# Side-chain substitutions in a minibinder against Clostridium PilZ

The target is the type IV pilus assembly protein PilZ from Clostridium.

Target sequence: MDTREEIELINKRKFFRVYLKKPICTETSIVQLNGKSVKTHATSICVNDIGIGGLRFSSKLKLPIGDNIIYEFKLKLLHKRYSFRGSIVWKSEKENDEIAYGVHFQMDNKDIPGYFTVFNDLALIIKRRSQHHGCSFCDFKTCPNIPL

Starting binder: GYEEVVRIVSRQSGKSESEVRRQFRELVKKPGEEFEEGVNSDDPEERKKAIELVVAYLVMQLQ

Every structure here is predicted, and every statement about binding is computed from those structures rather than measured.

## Helix 4 and the target's loops

With L to N at position 53, the binder is predicted to bind the target much as before. In helix 4, L53 rests against the target's N68 and I69, whereas asparagine hydrogen-bonds to the target's N34. The pose shifts: binder F35 gains the target's V38, but binder E34 and E52 let go of K36 and P64. Gains and losses appear to cancel, and the starting design remains the running best.

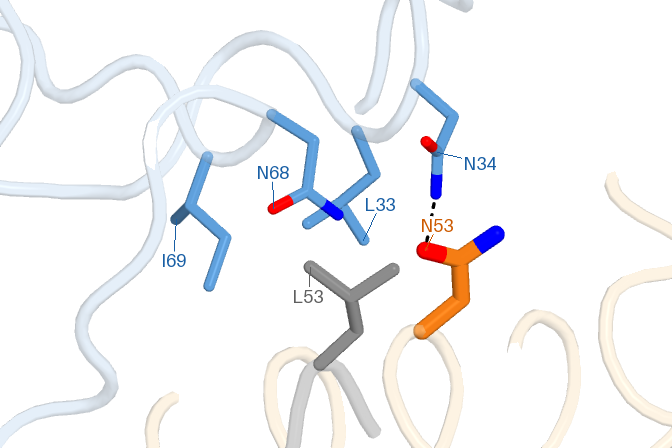
L to N at binder position 53 near target L33, N34, N68 and I69, with the old side chain gray, the new one orange and target residues blue. Dashes in these pictures mark polar contacts in a single prediction; the description keeps to bonds found in a majority of the models.

It seems that Q to A at position 61 is highly unfavorable to predicted binding. Q61, at the end of helix 4, lies against the target's T40 and H41. Its backbone hydrogen-bonds to H41, and its side chain bonds to both the backbone and side chain of that residue. Alanine has no amide for those side-chain bonds, which may be why this mutant cannot be placed reliably on the target.

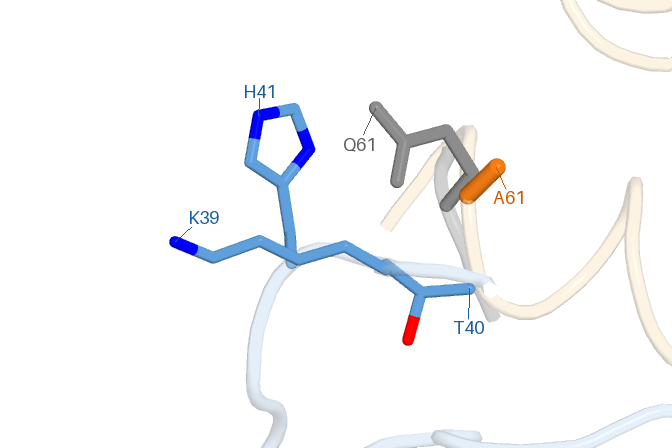
Q to A at binder position 61, with target K39, T40 and H41.

Next comes L to M at position 53. The predicted call is that it enhances binding. Methionine keeps leucine's contacts with the target's N68 and I69 and adds L33 and N34, probably because a longer, flexible chain can span both pairs. Binder K49 also meets the target's N68, while binder M60 loses the target's L61. This mutant becomes the running best.

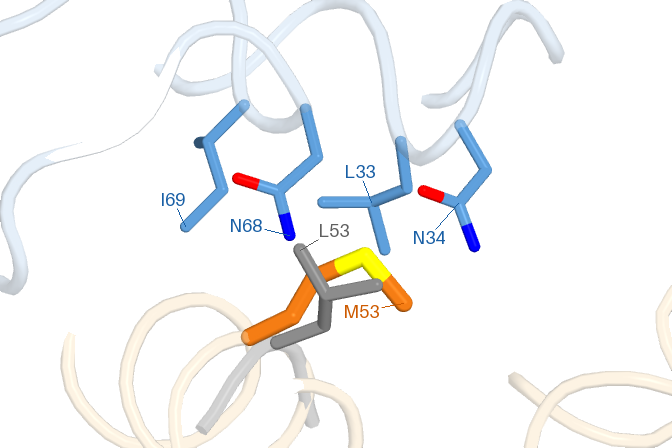
L to M at binder position 53, with target L33, N34, N68 and I69.

## Helices 3 and 4 around the target's L33 and K36

F to Y at position 35 strengthens predicted binding to the target. In helix 3, F35 touches the target's L33 and K36, while tyrosine touches only L33. The target's K36 gains contact with binder E33 but loses a backbone hydrogen bond from P31 and a salt bridge from E34. The new hydroxyl shows no bond to the target, so the contacts do not explain the improvement. Y35 joins M53 in the running best.

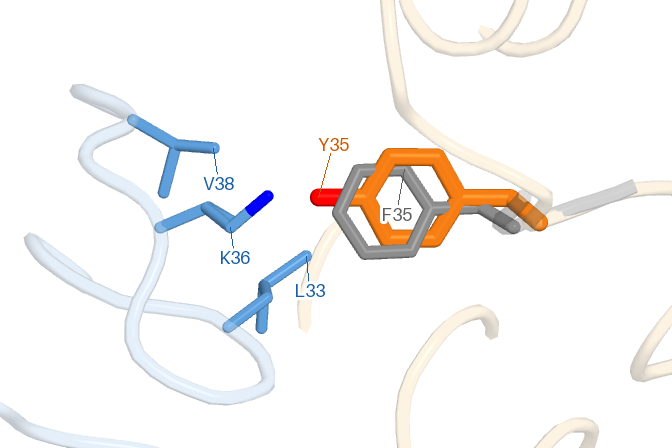
F to Y at binder position 35, with target L33, K36 and V38.

With Y to I at position 57 and Q to D at position 63, the binder is expected to bind far less avidly. Y57 in helix 4 covers the target's L33, V38 and T40, and Q63 at the binder's tip lies on the target's T43 and L61. The mutant has no dependable pose. Losing a broad ring or putting a charge beside a leucine could each be costly, but the two effects cannot be separated.

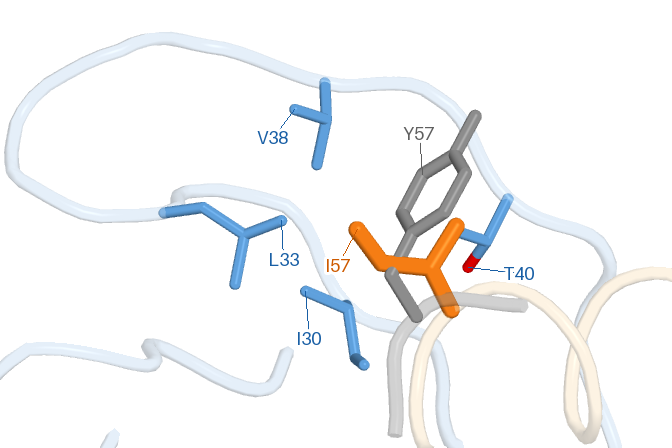
Y to I at binder position 57, with target I30, L33, V38 and T40.

It seems that E to D at position 33 is inconsequential for predicted binding. Binder E33, in helix 3, touches the target's K36 and forms a salt bridge with it. The shorter aspartate makes no lasting contact, while binder M53 gains some with the target's N68. That salt bridge appears dispensable, and the running best keeps E33.

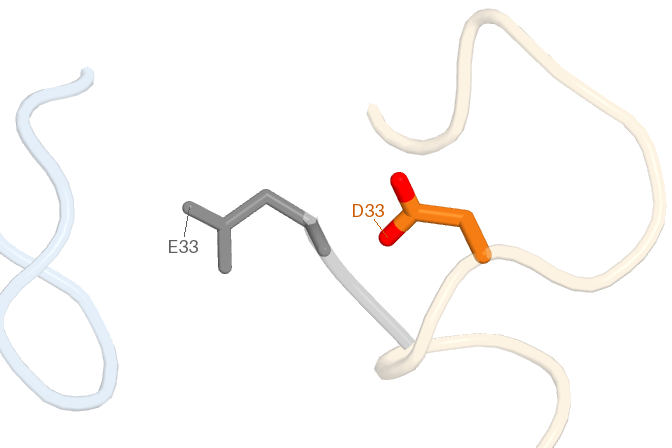
E to D at binder position 33, with the old binder laid onto the new pose and no target residue close enough to draw.

Now take E to K at position 52 with A to S at position 56. The prediction is sharply reduced binding. Both original residues sit in helix 4 against the target's P64, and the mutant yields no trustworthy complex. Either the charge reversal or a hydroxyl facing the nonpolar proline ring could be responsible.

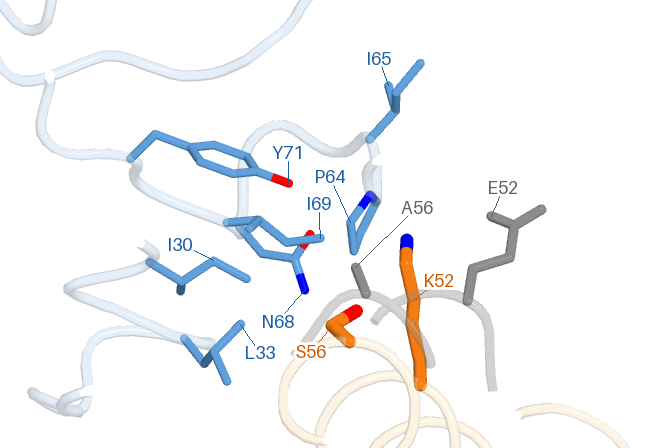
E to K at binder position 52 and A to S at position 56, with target I30, L33, P64, I65, N68, I69 and Y71.

A to Q at position 50 greatly weakens predicted binding. Neither residue at this helix 4 position keeps contact with the target, yet binder E33, Y35 and Y57 lose the target's K36, L33 and V38, respectively. The effect looks indirect: a larger side chain may disturb how the binder's helices fit together. The running best is unchanged.

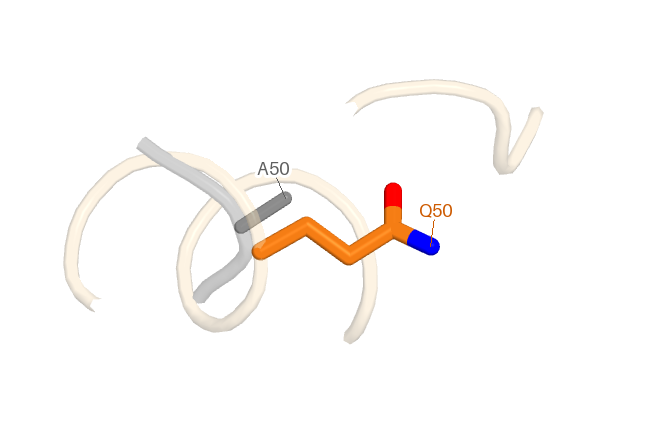
A to Q at binder position 50, with no target residue close enough to draw.

## Helices 1 and 2 and the target's K62 and V38

With Q to R at position 12, the binder is predicted to bind much less avidly. Q12 in helix 1 leans on the target's K62, and arginine keeps that contact while adding a hydrogen bond to its backbone. Binder A56 gains the target's I69, but binder E33, M60 and Q61 lose K36, Y71 and T40, respectively. The local contacts do not account for the drop, a reminder that an extra hydrogen bond guarantees nothing.

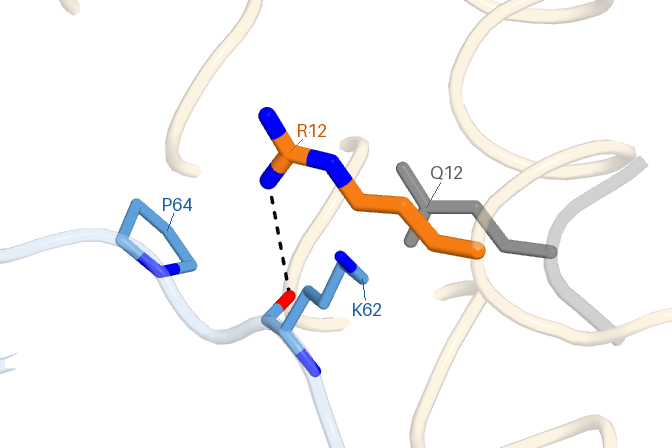
Q to R at binder position 12, with target K62 and P64.

It seems that Q to R at position 12 together with P to Y at position 31, when placed in the running best, is favorable to predicted binding. R12 rests on the target's K62 as glutamine does. In helix 2, P31 has no persistent contact, but Y31 lies against the target's V38 and hydrogen-bonds to the backbone of K39. Among other shifts, binder E34 regains its salt bridge to K36, and binder M53 trades the target's I69 for N68.

Since R12 alone fares badly in the same background, the recovery points to Y31, whose ring and hydroxyl suit a nonpolar side chain beside an available backbone group. Both substitutions are carried forward.

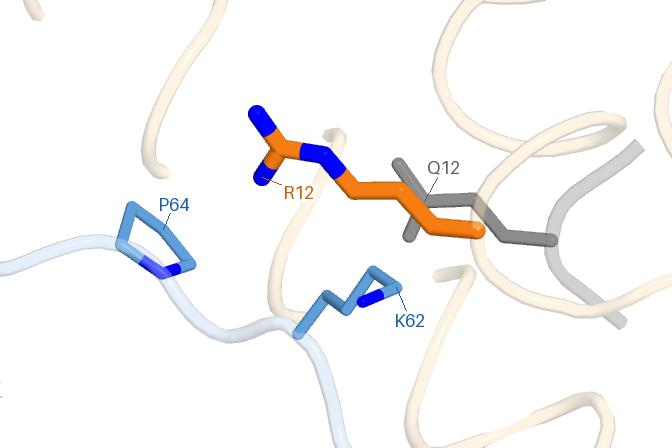
Q to R at binder position 12 in the double mutant, with target K62 and P64.

## The target's H41 and the surrounding surface

Consider A to N at position 56 with Q to M at position 61. The predicted call is a steep reduction in binding. A56 now sits against the target's P64 and I69, a nonpolar spot that may not suit a larger, polar asparagine. Methionine is close to glutamine in size but cannot reproduce its side-chain bonds to the target's H41. No reliable pose emerges, and either substitution could be the cause.

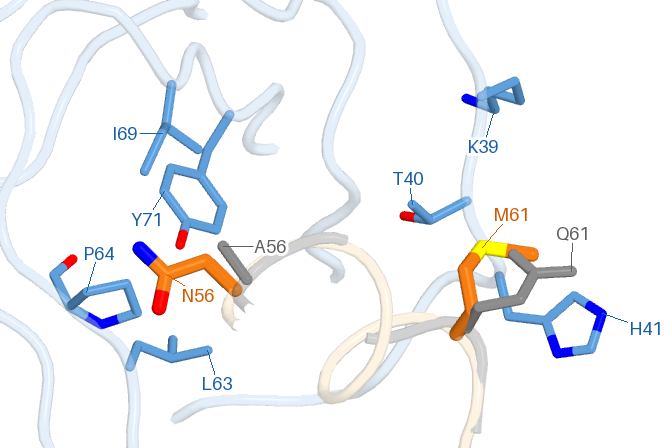
A to N at binder position 56 and Q to M at position 61, laid onto the earlier design's pose, with target K39, T40, H41, L63, P64, I69 and Y71.

Y to V at position 35 weakens predicted binding. Tyrosine reaches the target's L33, as phenylalanine does, but valine makes no stable contact and is probably too short. Binder Y31 picks up the target's K36, while binder M53, V59 and M60 lose N68, L63 and Y71, respectively. The running best keeps Y35.

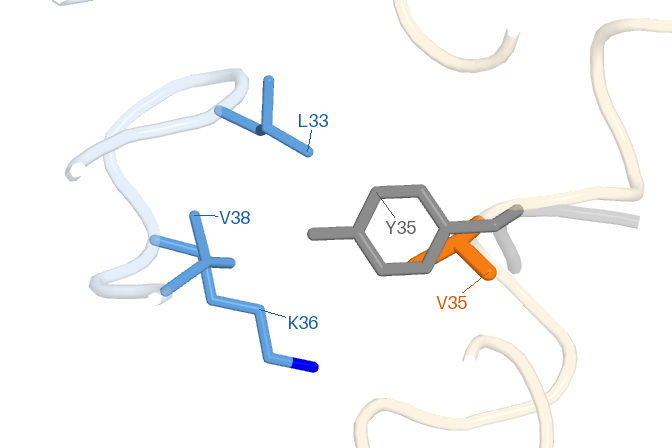
Y to V at binder position 35, with target L33, K36 and V38.

With Y to L at position 31 and Q to A at position 61, the binder is expected to bind far less avidly. L31 still touches the target's V38 and bonds to K36 through its own backbone, but the bond to K39 is gone. A61 only grazes the target's T40 and H41. Alanine here is already very costly on its own in the starting design, so this mutant says little about L31.

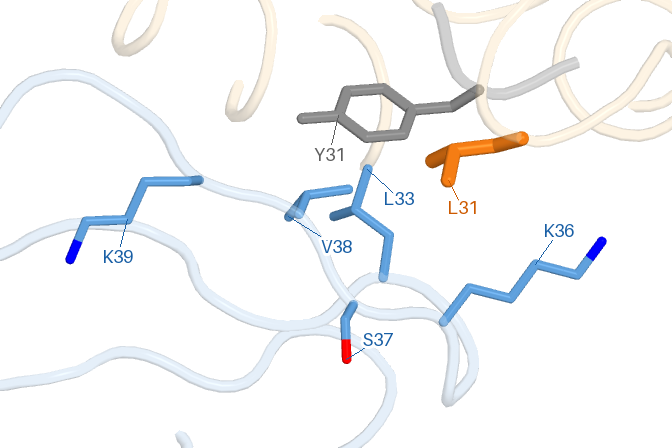
Y to L at binder position 31, with target L33, K36, S37, V38 and K39.

It seems that R to W at position 12 makes little difference to predicted binding. Arginine touches only the target's K62, while the broad indole ring also covers the target's L63 and P64. Covering more surface brings no clear benefit here, and the running best keeps R12.

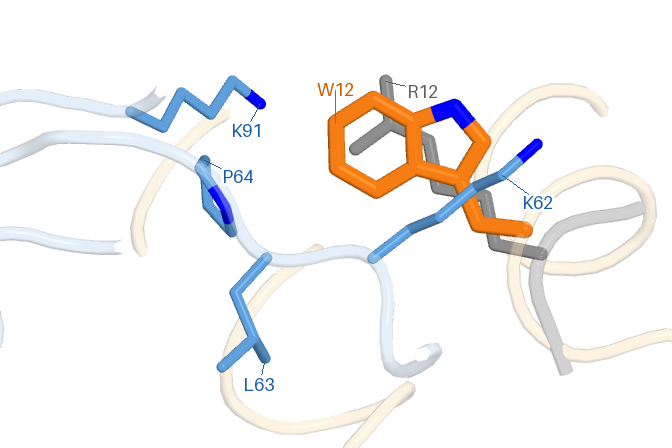
R to W at binder position 12, with target K62, L63, P64 and K91.

Turn to E to L at position 52 with M to K at position 60. The prediction is greatly reduced binding. E52 touches the target's P64, while M60 in helix 4 nestles among the target's T28, S29, I30, T40, T43, L63 and Y71. The mutant finds no convincing pose. Burying a lysine charge in that uncharged pocket is a plausible cause, although L52 may contribute.

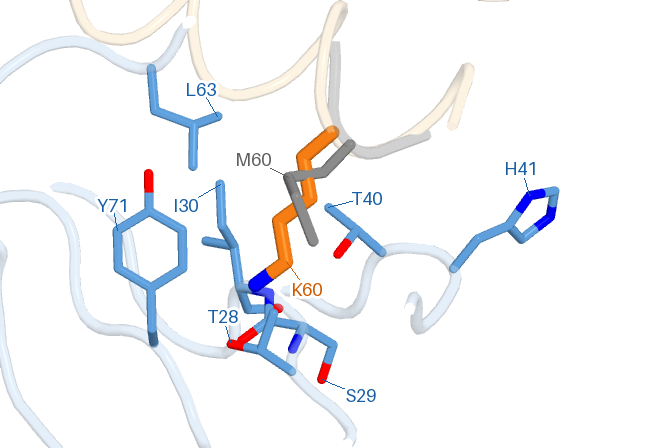
M to K at binder position 60, laid onto the earlier design's pose, with target T28, S29, I30, T40, H41, L63 and Y71.

Q to I at position 61 markedly weakens predicted binding. Isoleucine touches the target's T40 and keeps the bond from the binder's backbone to H41, but the side-chain hydrogen bonds disappear. Binder A56 and V59 also lose the target's I69 and L63, amid other rearrangements. Every replacement tried for Q61 lacks its amide and appears in a much poorer mutant, suggesting that bulk cannot stand in for those bonds.

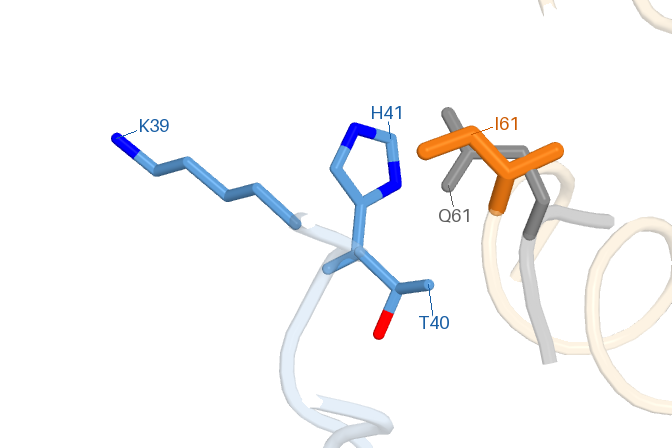
Q to I at binder position 61, with target K39, T40 and H41.

With Q to A at position 23 and M to L at position 53, the binder is predicted to bind less avidly. Position 23 in helix 2 has no regular target contact with either residue. L53 keeps the target's N34 and N68 and adds I69 but loses L33, and binder E52 and V59 slip off the target's P64 and L63. This agrees with methionine's earlier advantage over leucine, though an indirect effect of A23 is possible. Neither substitution is kept.

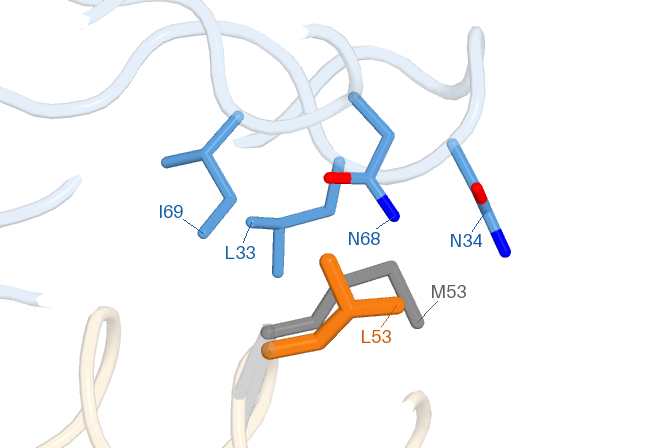
M to L at binder position 53, with target L33, N34, N68 and I69.

## The interface as a whole

The best design overall carries Q to R at position 12, P to Y at 31, F to Y at 35 and L to M at 53. It is predicted to bind far better than the start, and its interface is modelled with confidence.

Final binder: GYEEVVRIVSRRSGKSESEVRRQFRELVKKYGEEYEEGVNSDDPEERKKAIEMVVAYLVMQLQ

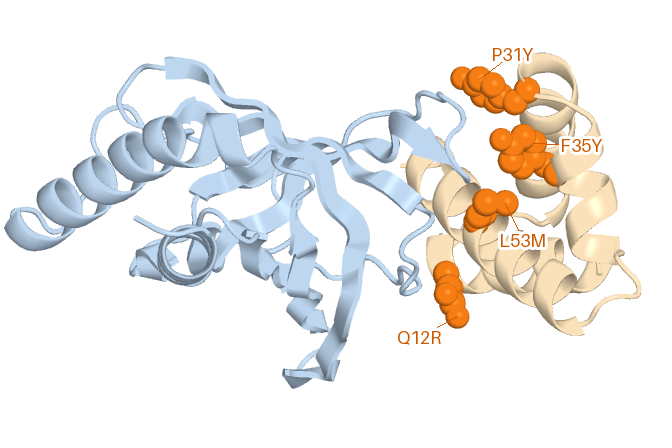
The whole final complex, with the target pale blue, the binder pale orange and the side chains that differ from the start as orange spheres.

The predictions favor an interface built on helix 4. The clearest preference is glutamine at binder position 61, hydrogen-bonding to the target's H41. Methionine at 53 is preferred to leucine, apparently for its reach to the target's L33. M60 fills the pocket by the target's I30 and Y71, Y57 covers the target's L33, V38 and T40, and A56 and E52 meet the target's P64. These residues and binder Q63 seem worth keeping, though each is changed only alongside another substitution.

Around that core, the models favor tyrosine at binder position 35 against the target's L33, and tyrosine at 31 against the target's V38 and K39 backbone. Position 33 tolerates losing its salt bridge, and position 12 accepts arginine or tryptophan when Y31 is present. The predictions argue against nonpolar residues at 61, valine at 35, glutamine in place of the small A50, and R12 without Y31. More tentatively, they disfavor a charge at 60 or a polar side chain at 56.